# Side-chain swaps in a minibinder against Halobacterium NimA

The starting design is a 70-residue minibinder that lays two helices across its target, the Halobacterium nitroimidazole reductase NimA, of the pyridoxamine 5'-phosphate oxidase superfamily.

Target sequence: MSHTRGVHLDAEERDAFLGAGGTGVVSFADASGPPHSIPVSYGYDDDTESFFFRLAYHADTEKPDPEDAAVSFVVYGETDEGWRSVVAKGDLESTDEDAVSTSALEALRRVDIPLVDVFERAPVETDFEFFRLQPTEFTGRKEAPPDE

Starting binder sequence: SYMIRMMRRPAVRIAKPLIYKIHYVTFKIKLLEARGEDPEEIERLKKLKEKLDERLNRVLEILRILEKMQ

Co-folded model of the target and the binder:
Amino acid sequence: MSHTRGVHLDAEERDAFLGAGGTGVVSFADASGPPHSIPVSYGYDDDTESFFFRLAYHADTEKPDPEDAAVSFVVYGETDEGWRSVVAKGDLESTDEDAVSTSALEALRRVDIPLVDVFERAPVETDFEFFRLQPTEFTGRKEAPPDE
Amino acid sequence: SYMIRMMRRPAVRIAKPLIYKIHYVTFKIKLLEARGEDPEEIERLKKLKEKLDERLNRVLEILRILEKMQ
Repeated sequence: MSHTRGVHLDAEERDAFLGAGGTGVVSFADASGPPHSIPVSYGYDDDTESFFFRLAYHADTEKPDPEDAAVSFVVYGETDEGWRSVVAKGDLESTDEDAVSTSALEALRRVDIPLVDVFERAPVETDFEFFRLQPTEFTGRKEAPPDE
Repeated sequence: SYMIRMMRRPAVRIAKPLIYKIHYVTFKIKLLEARGEDPEEIERLKKLKEKLDERLNRVLEILRILEKMQ
């Protein structure tokens, strides 16, 4: 008998929880120490099952290069029906003008990447890029219903 | 082809800043609405967003046409 029965989100529940965008944590592997985790805003498009991030490049090269990086992305929060969480894993993909598909641009238009003051710089700065995550692993969880 | 790529690059270069600005304007609208402030600025931003959306629609249509020509 499975102990995980009834705790997984189906795709409709997962997509409803994610909405068109929100906040979460992206994590990069680090071979020499703990993972590097960055709080970020995300956009989510349920048609393509893709996340989008607006990430700034800094002159400082100490931080992970997000280009083609393998990541784990986590969104969690409380809803009227209890706590929810989503974990998505895959490789970040830049929206380079030579490679980005029209469907990726259309998805990027549909999403809503919040501006969170602690993450944000001036919106017109040239040192940002949009990154896409199309998960190869994509799971959601919810609280089990309480016993009656 | 090379010719299609040369036509495509300028459209992508226009689309991405438009999308970024649409996201920014959407955030400002939501922030002001949540604060219950500045209804005239909210209306101005909604009209600006509508204009940006129209421009983006035209650029995306160019990109769709270029894809069909391949």

Every structure and effect reported here is computed from a model of the interface, not measured.

Binder helix 1 runs from R8, R9 and R13, which meet an acidic target loop around E97 and D98, to Y24, F27 and K30, which meet the loop carrying D112 and L115. In between, it reaches the target strand F128 to F130. Binder helix 2 follows the target's helical stretch from T102 to R109. Each mutant is compared with the template, meaning the best design up to that point.

## 1. H23Q

The H23Q mutant is expected to bind on par with the template. In helix 1, histidine hydrogen bonds to the target backbone at L108 and V111 and rests against I113. Glutamine gives these up, instead hydrogen bonding to target R54 and lying against F130. One polar arrangement seems able to stand in for the other, and H23 stays.

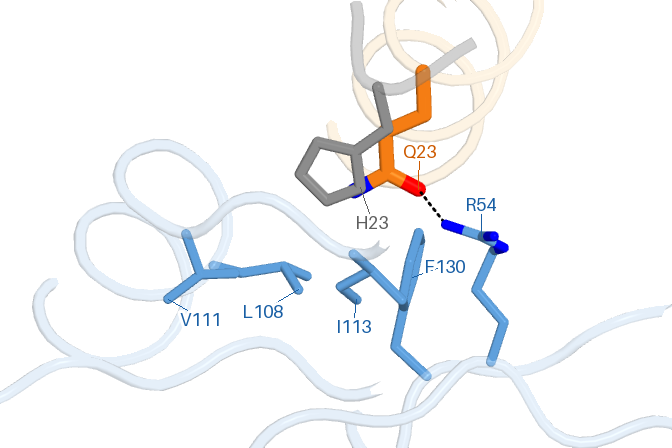
H23Q with target R54, L108, V111, I113 and F130; in close-ups the old side chain is gray, the new one orange and target residues blue. Throughout, dashed lines are the polar contacts of just the one model drawn; the discussion ignores those that don't recur across predictions.

## 2. F27Y

The predicted effect of F27Y on binding is neutral. Phenylalanine in helix 1 sits against target L115. Tyrosine preserves that contact, extends it to P114 and adds a hydrogen bond to the L115 backbone. A hydroxyl must shed water to make such a bond, which may offset the gain. The template keeps F27.

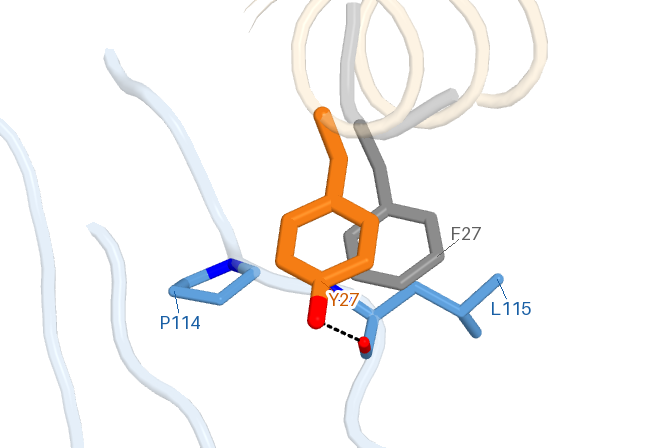
F27Y with target P114 and L115.

## 3. N57E

In the model, N57E appears neutral for binding. Asparagine in helix 2 hydrogen bonds to target R109, and glutamate turns this into a salt bridge. Binder D53, however, loses its own salt bridge to the same arginine. The swap may simply trade one ion pair for another, and it is not retained.

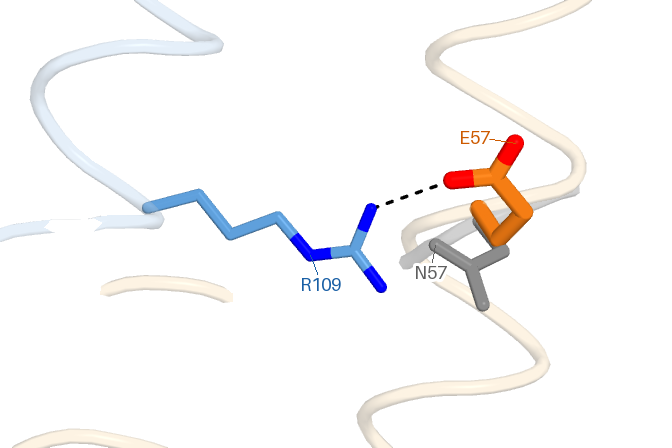
N57E with target R109.

## 4. R13K

The computed outcome of R13K for target engagement is no change. Arginine in helix 1 both lies against target E97 and forms a salt bridge with it, whereas lysine keeps only the close contact. This ion pair therefore looks dispensable, at least while the position stays positively charged. R13 remains in the template.

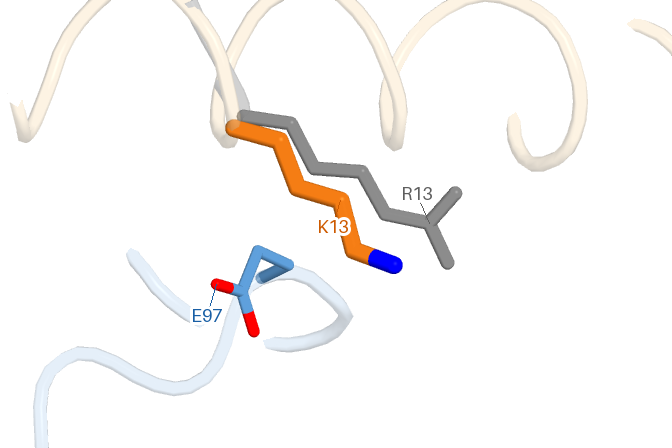
R13K with target E97.

## 5. E67N

E67N is predicted to leave the binder less able to bind the target. Near the end of helix 2, glutamate nestles against target T102 and hydrogen bonds to both its backbone and its side chain. The shorter, uncharged asparagine only grazes T102, and binder H23 also loses its bond to the V111 backbone. Glutamate's reach and carboxylate probably suit this start of the target's helical stretch, and E67 is kept.

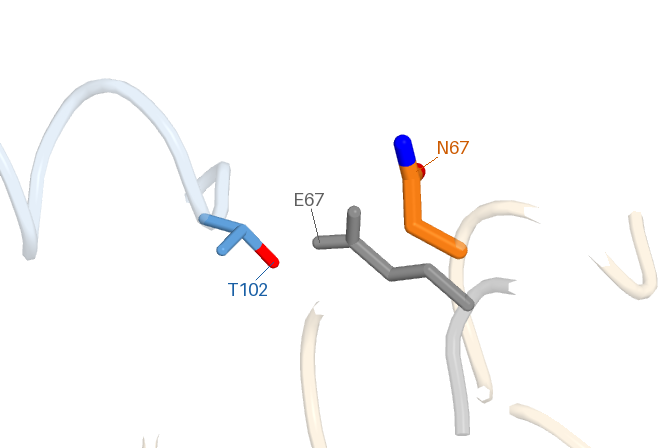
E67N with target T102.

## 6. L63M

The predicted affinity of the L63M mutant comes out even with the template's. Leucine in helix 2 contacts target T102, and the longer, flexible methionine reaches L105 as well. Binder L60 also gains contact with L105. The site evidently accommodates another aliphatic side chain, but the added nonpolar contact brings no computed benefit, so L63 stays.

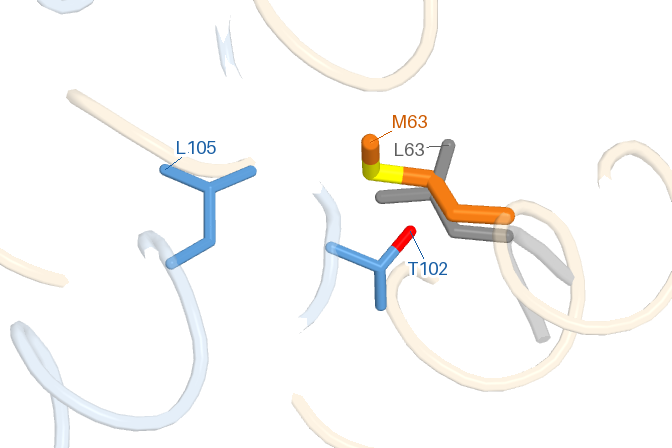
L63M with target T102 and L105.

## 7. R9F

The R9F mutant is predicted to bind more weakly than the template. Arginine in helix 1 forms a salt bridge with target D98, against which phenylalanine can only rest. Binder V12 and R13 also lose their contacts with E97, although K16 gains a salt bridge to D96. An aromatic ring is probably a poor substitute for positive charge along this acidic loop, and the swap is dropped.

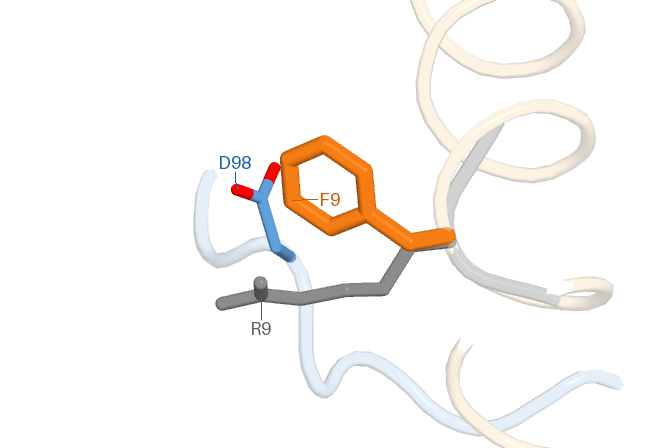
R9F with target D98, the old binder laid onto the new pose.

## 8. R8V

The predicted effect of R8V on binding is a large reduction. Arginine in helix 1 hydrogen bonds to the target backbone at E97 and V100, while valine makes no lasting contact. The binder shifts on the target: V12 leaves E97 and V100, and K16 picks up contacts with D96 and E97. This suggests that arginine's long reach to the backbone helps hold this end of the helix in place. R8 is kept.

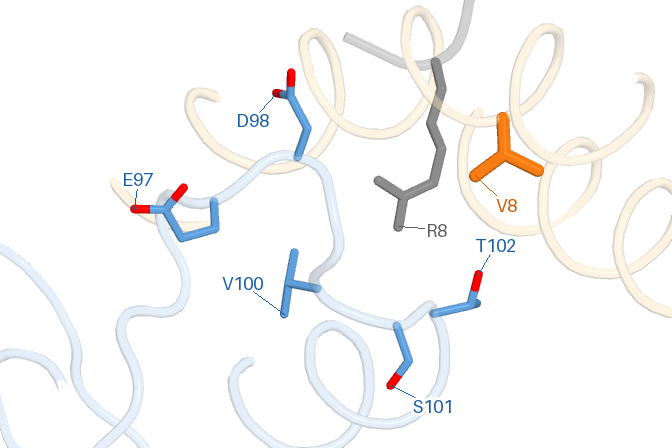
R8V with target E97, D98, V100, S101 and T102.

## 9. N57D

In the model, N57D appears to boost binding. The helix 2 hydrogen bond to target R109 becomes a salt bridge, and no other contact is lost. Glutamate at this position cost binder D53 its salt bridge. Aspartate, which is about the size of the original asparagine, seems to let both acids share the arginine. The N57D mutant becomes the template.

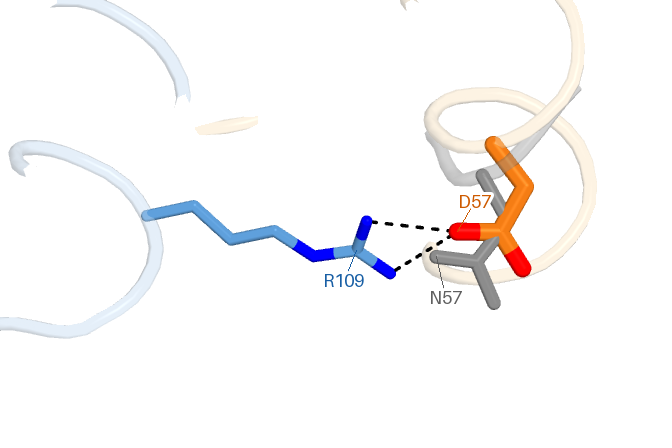
N57D with target R109.

## 10. R64H

The computed outcome of R64H for target engagement is no change. Arginine in helix 2 forms a salt bridge with target E106. Histidine loses it and only brushes T102, while binder E67 loses its close packing against that threonine. The E106 ion pair apparently contributes little, perhaps because water competes well for both charges. The template retains R64.

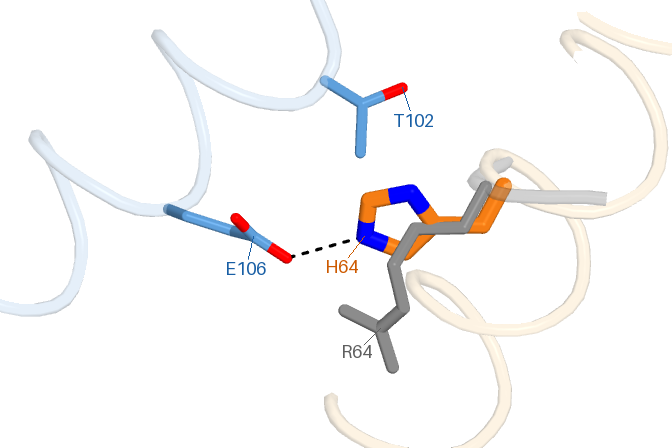
R64H with target T102 and E106.

## 11. R8Q

R8Q is predicted to leave the binder far less able to bind the target. In the current template, this helix 1 arginine hydrogen bonds to the V100 backbone and to T102 of the target. Glutamine holds no stable contact, and farther along, binder H23 loses its bond to the V111 backbone. Taken with R8V, this implies that polarity alone is insufficient and that arginine's length, charge or both matter. R8 again stays.

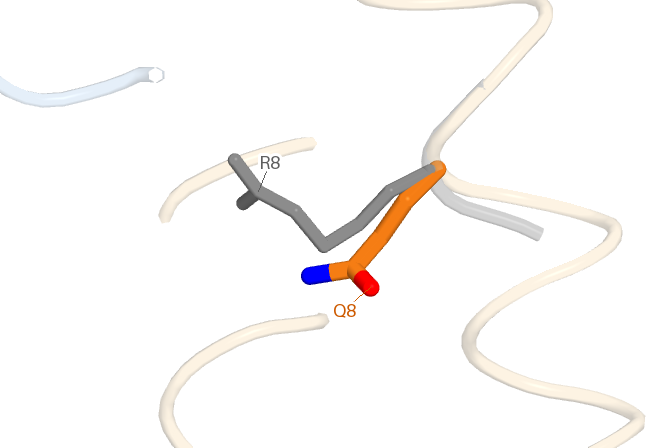
R8Q, with the old binder laid onto the new pose and no target residue near enough to draw.

## 12. K30V

The predicted affinity of the K30V mutant comes out behind the template's. Lysine in helix 1 forms a salt bridge with target D112, whereas the short, nonpolar valine has no persistent contact. Nothing else changes at the interface, so the lost ion pair is the likeliest cause, though valine's lower helix propensity could contribute. K30 is retained.

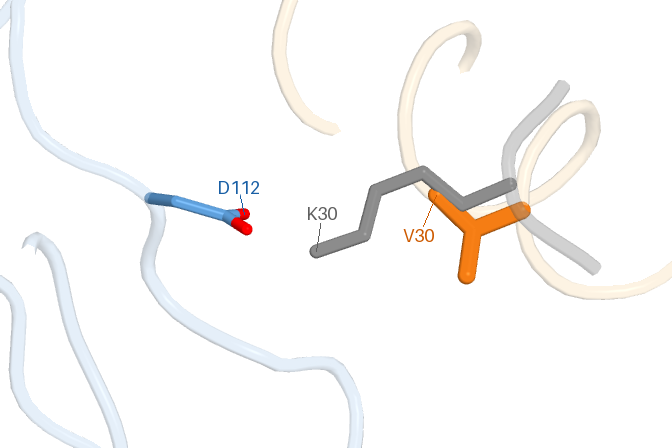
K30V with target D112.

## 13. Y20A

The Y20A mutant is predicted to bind more strongly than the template. Tyrosine in helix 1 presses against target R54, F128 and F130, while alanine touches only F130. The contacts alone do not explain the gain. The ring may crowd this part of the target, and alanine also favors a helical backbone. Y20A is carried forward alongside N57D as the new template.

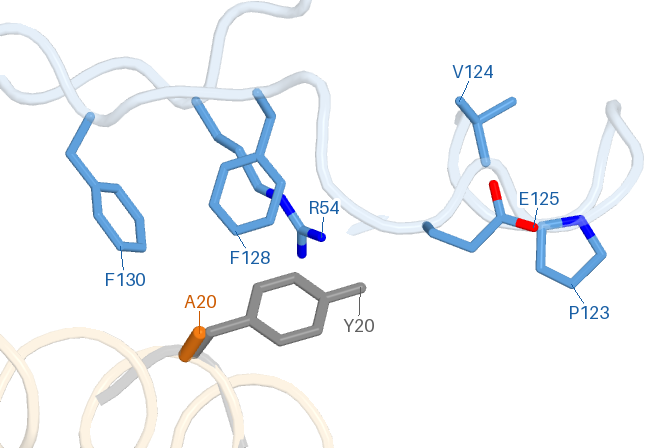
Y20A with target R54, P123, V124, E125, F128 and F130.

## 14. L63F

The predicted effect of L63F on binding is a large reduction. Leucine in helix 2 touches only target T102, while phenylalanine spreads over V100, S101, T102 and L105. Binder R8 loses its hydrogen bond to T102 and gains bonds to the backbone of E97 and D98. Since flexible methionine was tolerated here, the rigid ring may be too bulky for a site so close to where R8 attaches. L63 is kept.

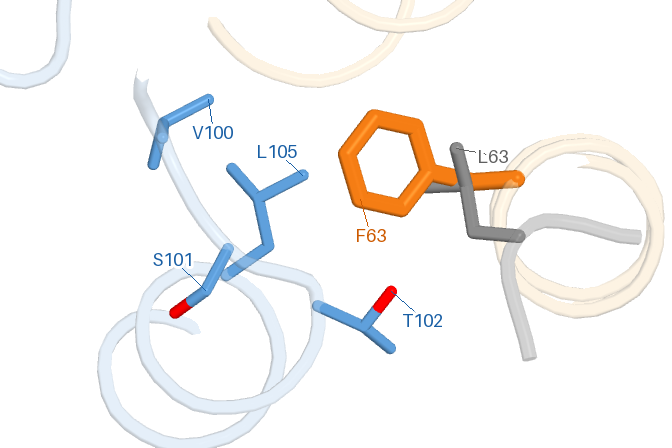
L63F with target V100, S101, T102 and L105.

## 15. L56F

In the model, L56F appears neutral for binding. Leucine in helix 2 lies against target R109, and phenylalanine contacts both R109 and L105. Binder I19 and I22 gain contacts with F130 and R109, respectively, while R8 loses its bond to T102. There seems to be room for a ring here, and losing that R8 bond is probably not enough by itself to explain the L63F result. The swap is not adopted.

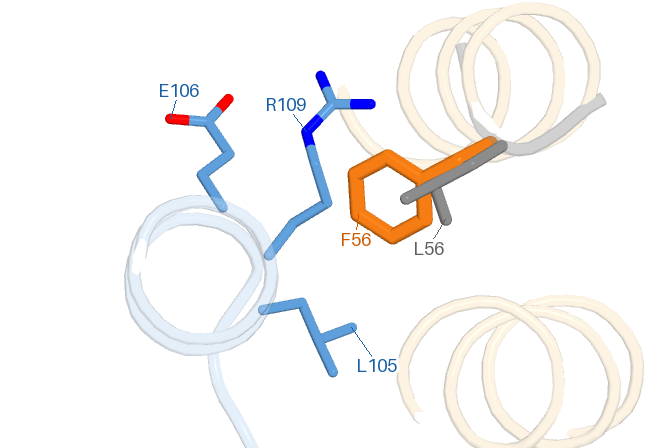
L56F with target L105, E106 and R109.

## 16. D53N

The computed outcome of D53N for target engagement is no change. Aspartate in helix 2 forms a salt bridge with target R109 and also hydrogen bonds to it through the binder backbone. Asparagine preserves the backbone bond and replaces the salt bridge with a hydrogen bond. With binder D57 now supplying a negative charge, a neutral partner here seems sufficient. D53 stays.

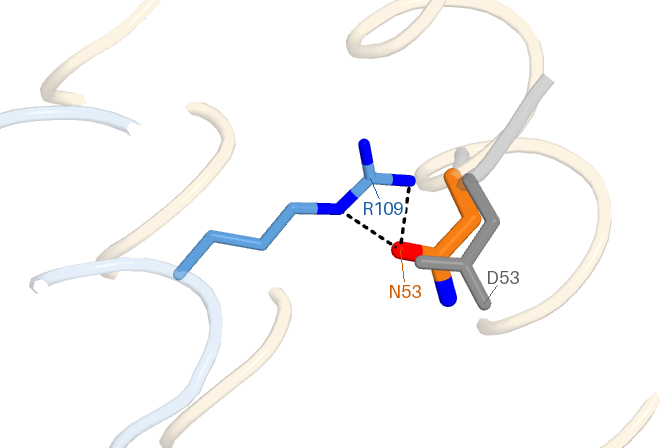
D53N with target R109.

## 17. K51R

K51R is predicted to leave the binder just as able to bind the target. Neither lysine nor arginine at this helix 2 position makes sustained contact with the target. The swap conserves charge away from the interface, which is consistent with its lack of effect, and the template is unchanged.

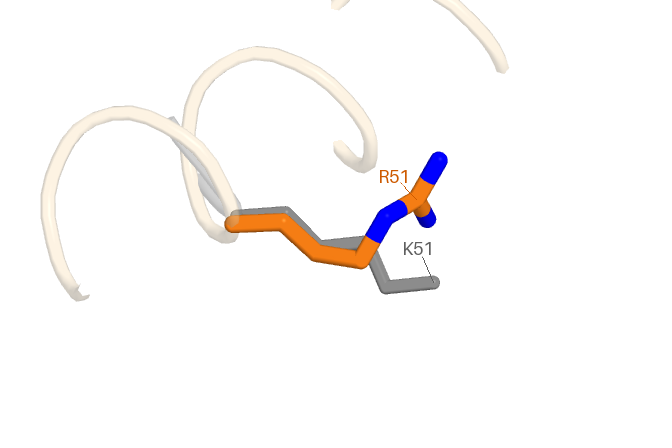
K51R, with no target residue near enough to draw.

## The resulting design

The best design overall is N57D+Y20A. Its interface is modelled with confidence, and it is predicted to bind far better than the starting design.

Final binder sequence: SYMIRMMRRPAVRIAKPLIAKIHYVTFKIKLLEARGEDPEEIERLKKLKEKLDERLDRVLEILRILEKMQ

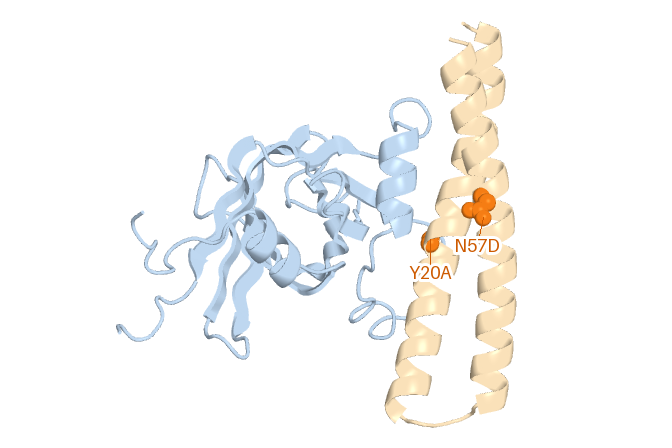
The whole final complex, with the target pale blue, the binder pale orange and the side chains that differ from the start as orange spheres.

## What the predictions favor for this target

The predictions favor positive side chains on binder helix 1 facing the target's acidic loops. Arginine at position 8 matters most among those tested, reaching the V100 backbone and T102. R9 opposite target D98 and K30 opposite D112 are also worth keeping. Short or uncharged replacements at these positions are best avoided.

On helix 2, the models favor glutamate at position 67 for hydrogen bonding to target T102, and aspartate at position 57 for pairing with R109. Neither the shorter asparagine at 67 nor the longer glutamate at 57 does as well. The salt bridges from binder positions 13, 53 and 64 can each be given up with little predicted cost, and positions 23, 27 and 56 also tolerate the swaps tested.

Size needs attention at two binder sites. Position 20, facing target F130, is predicted to do better with alanine than with tyrosine. Position 63, against T102, suits leucine or methionine, and phenylalanine there should be avoided. At both sites, the aromatic ring touches more of the target yet gives weaker predicted binding.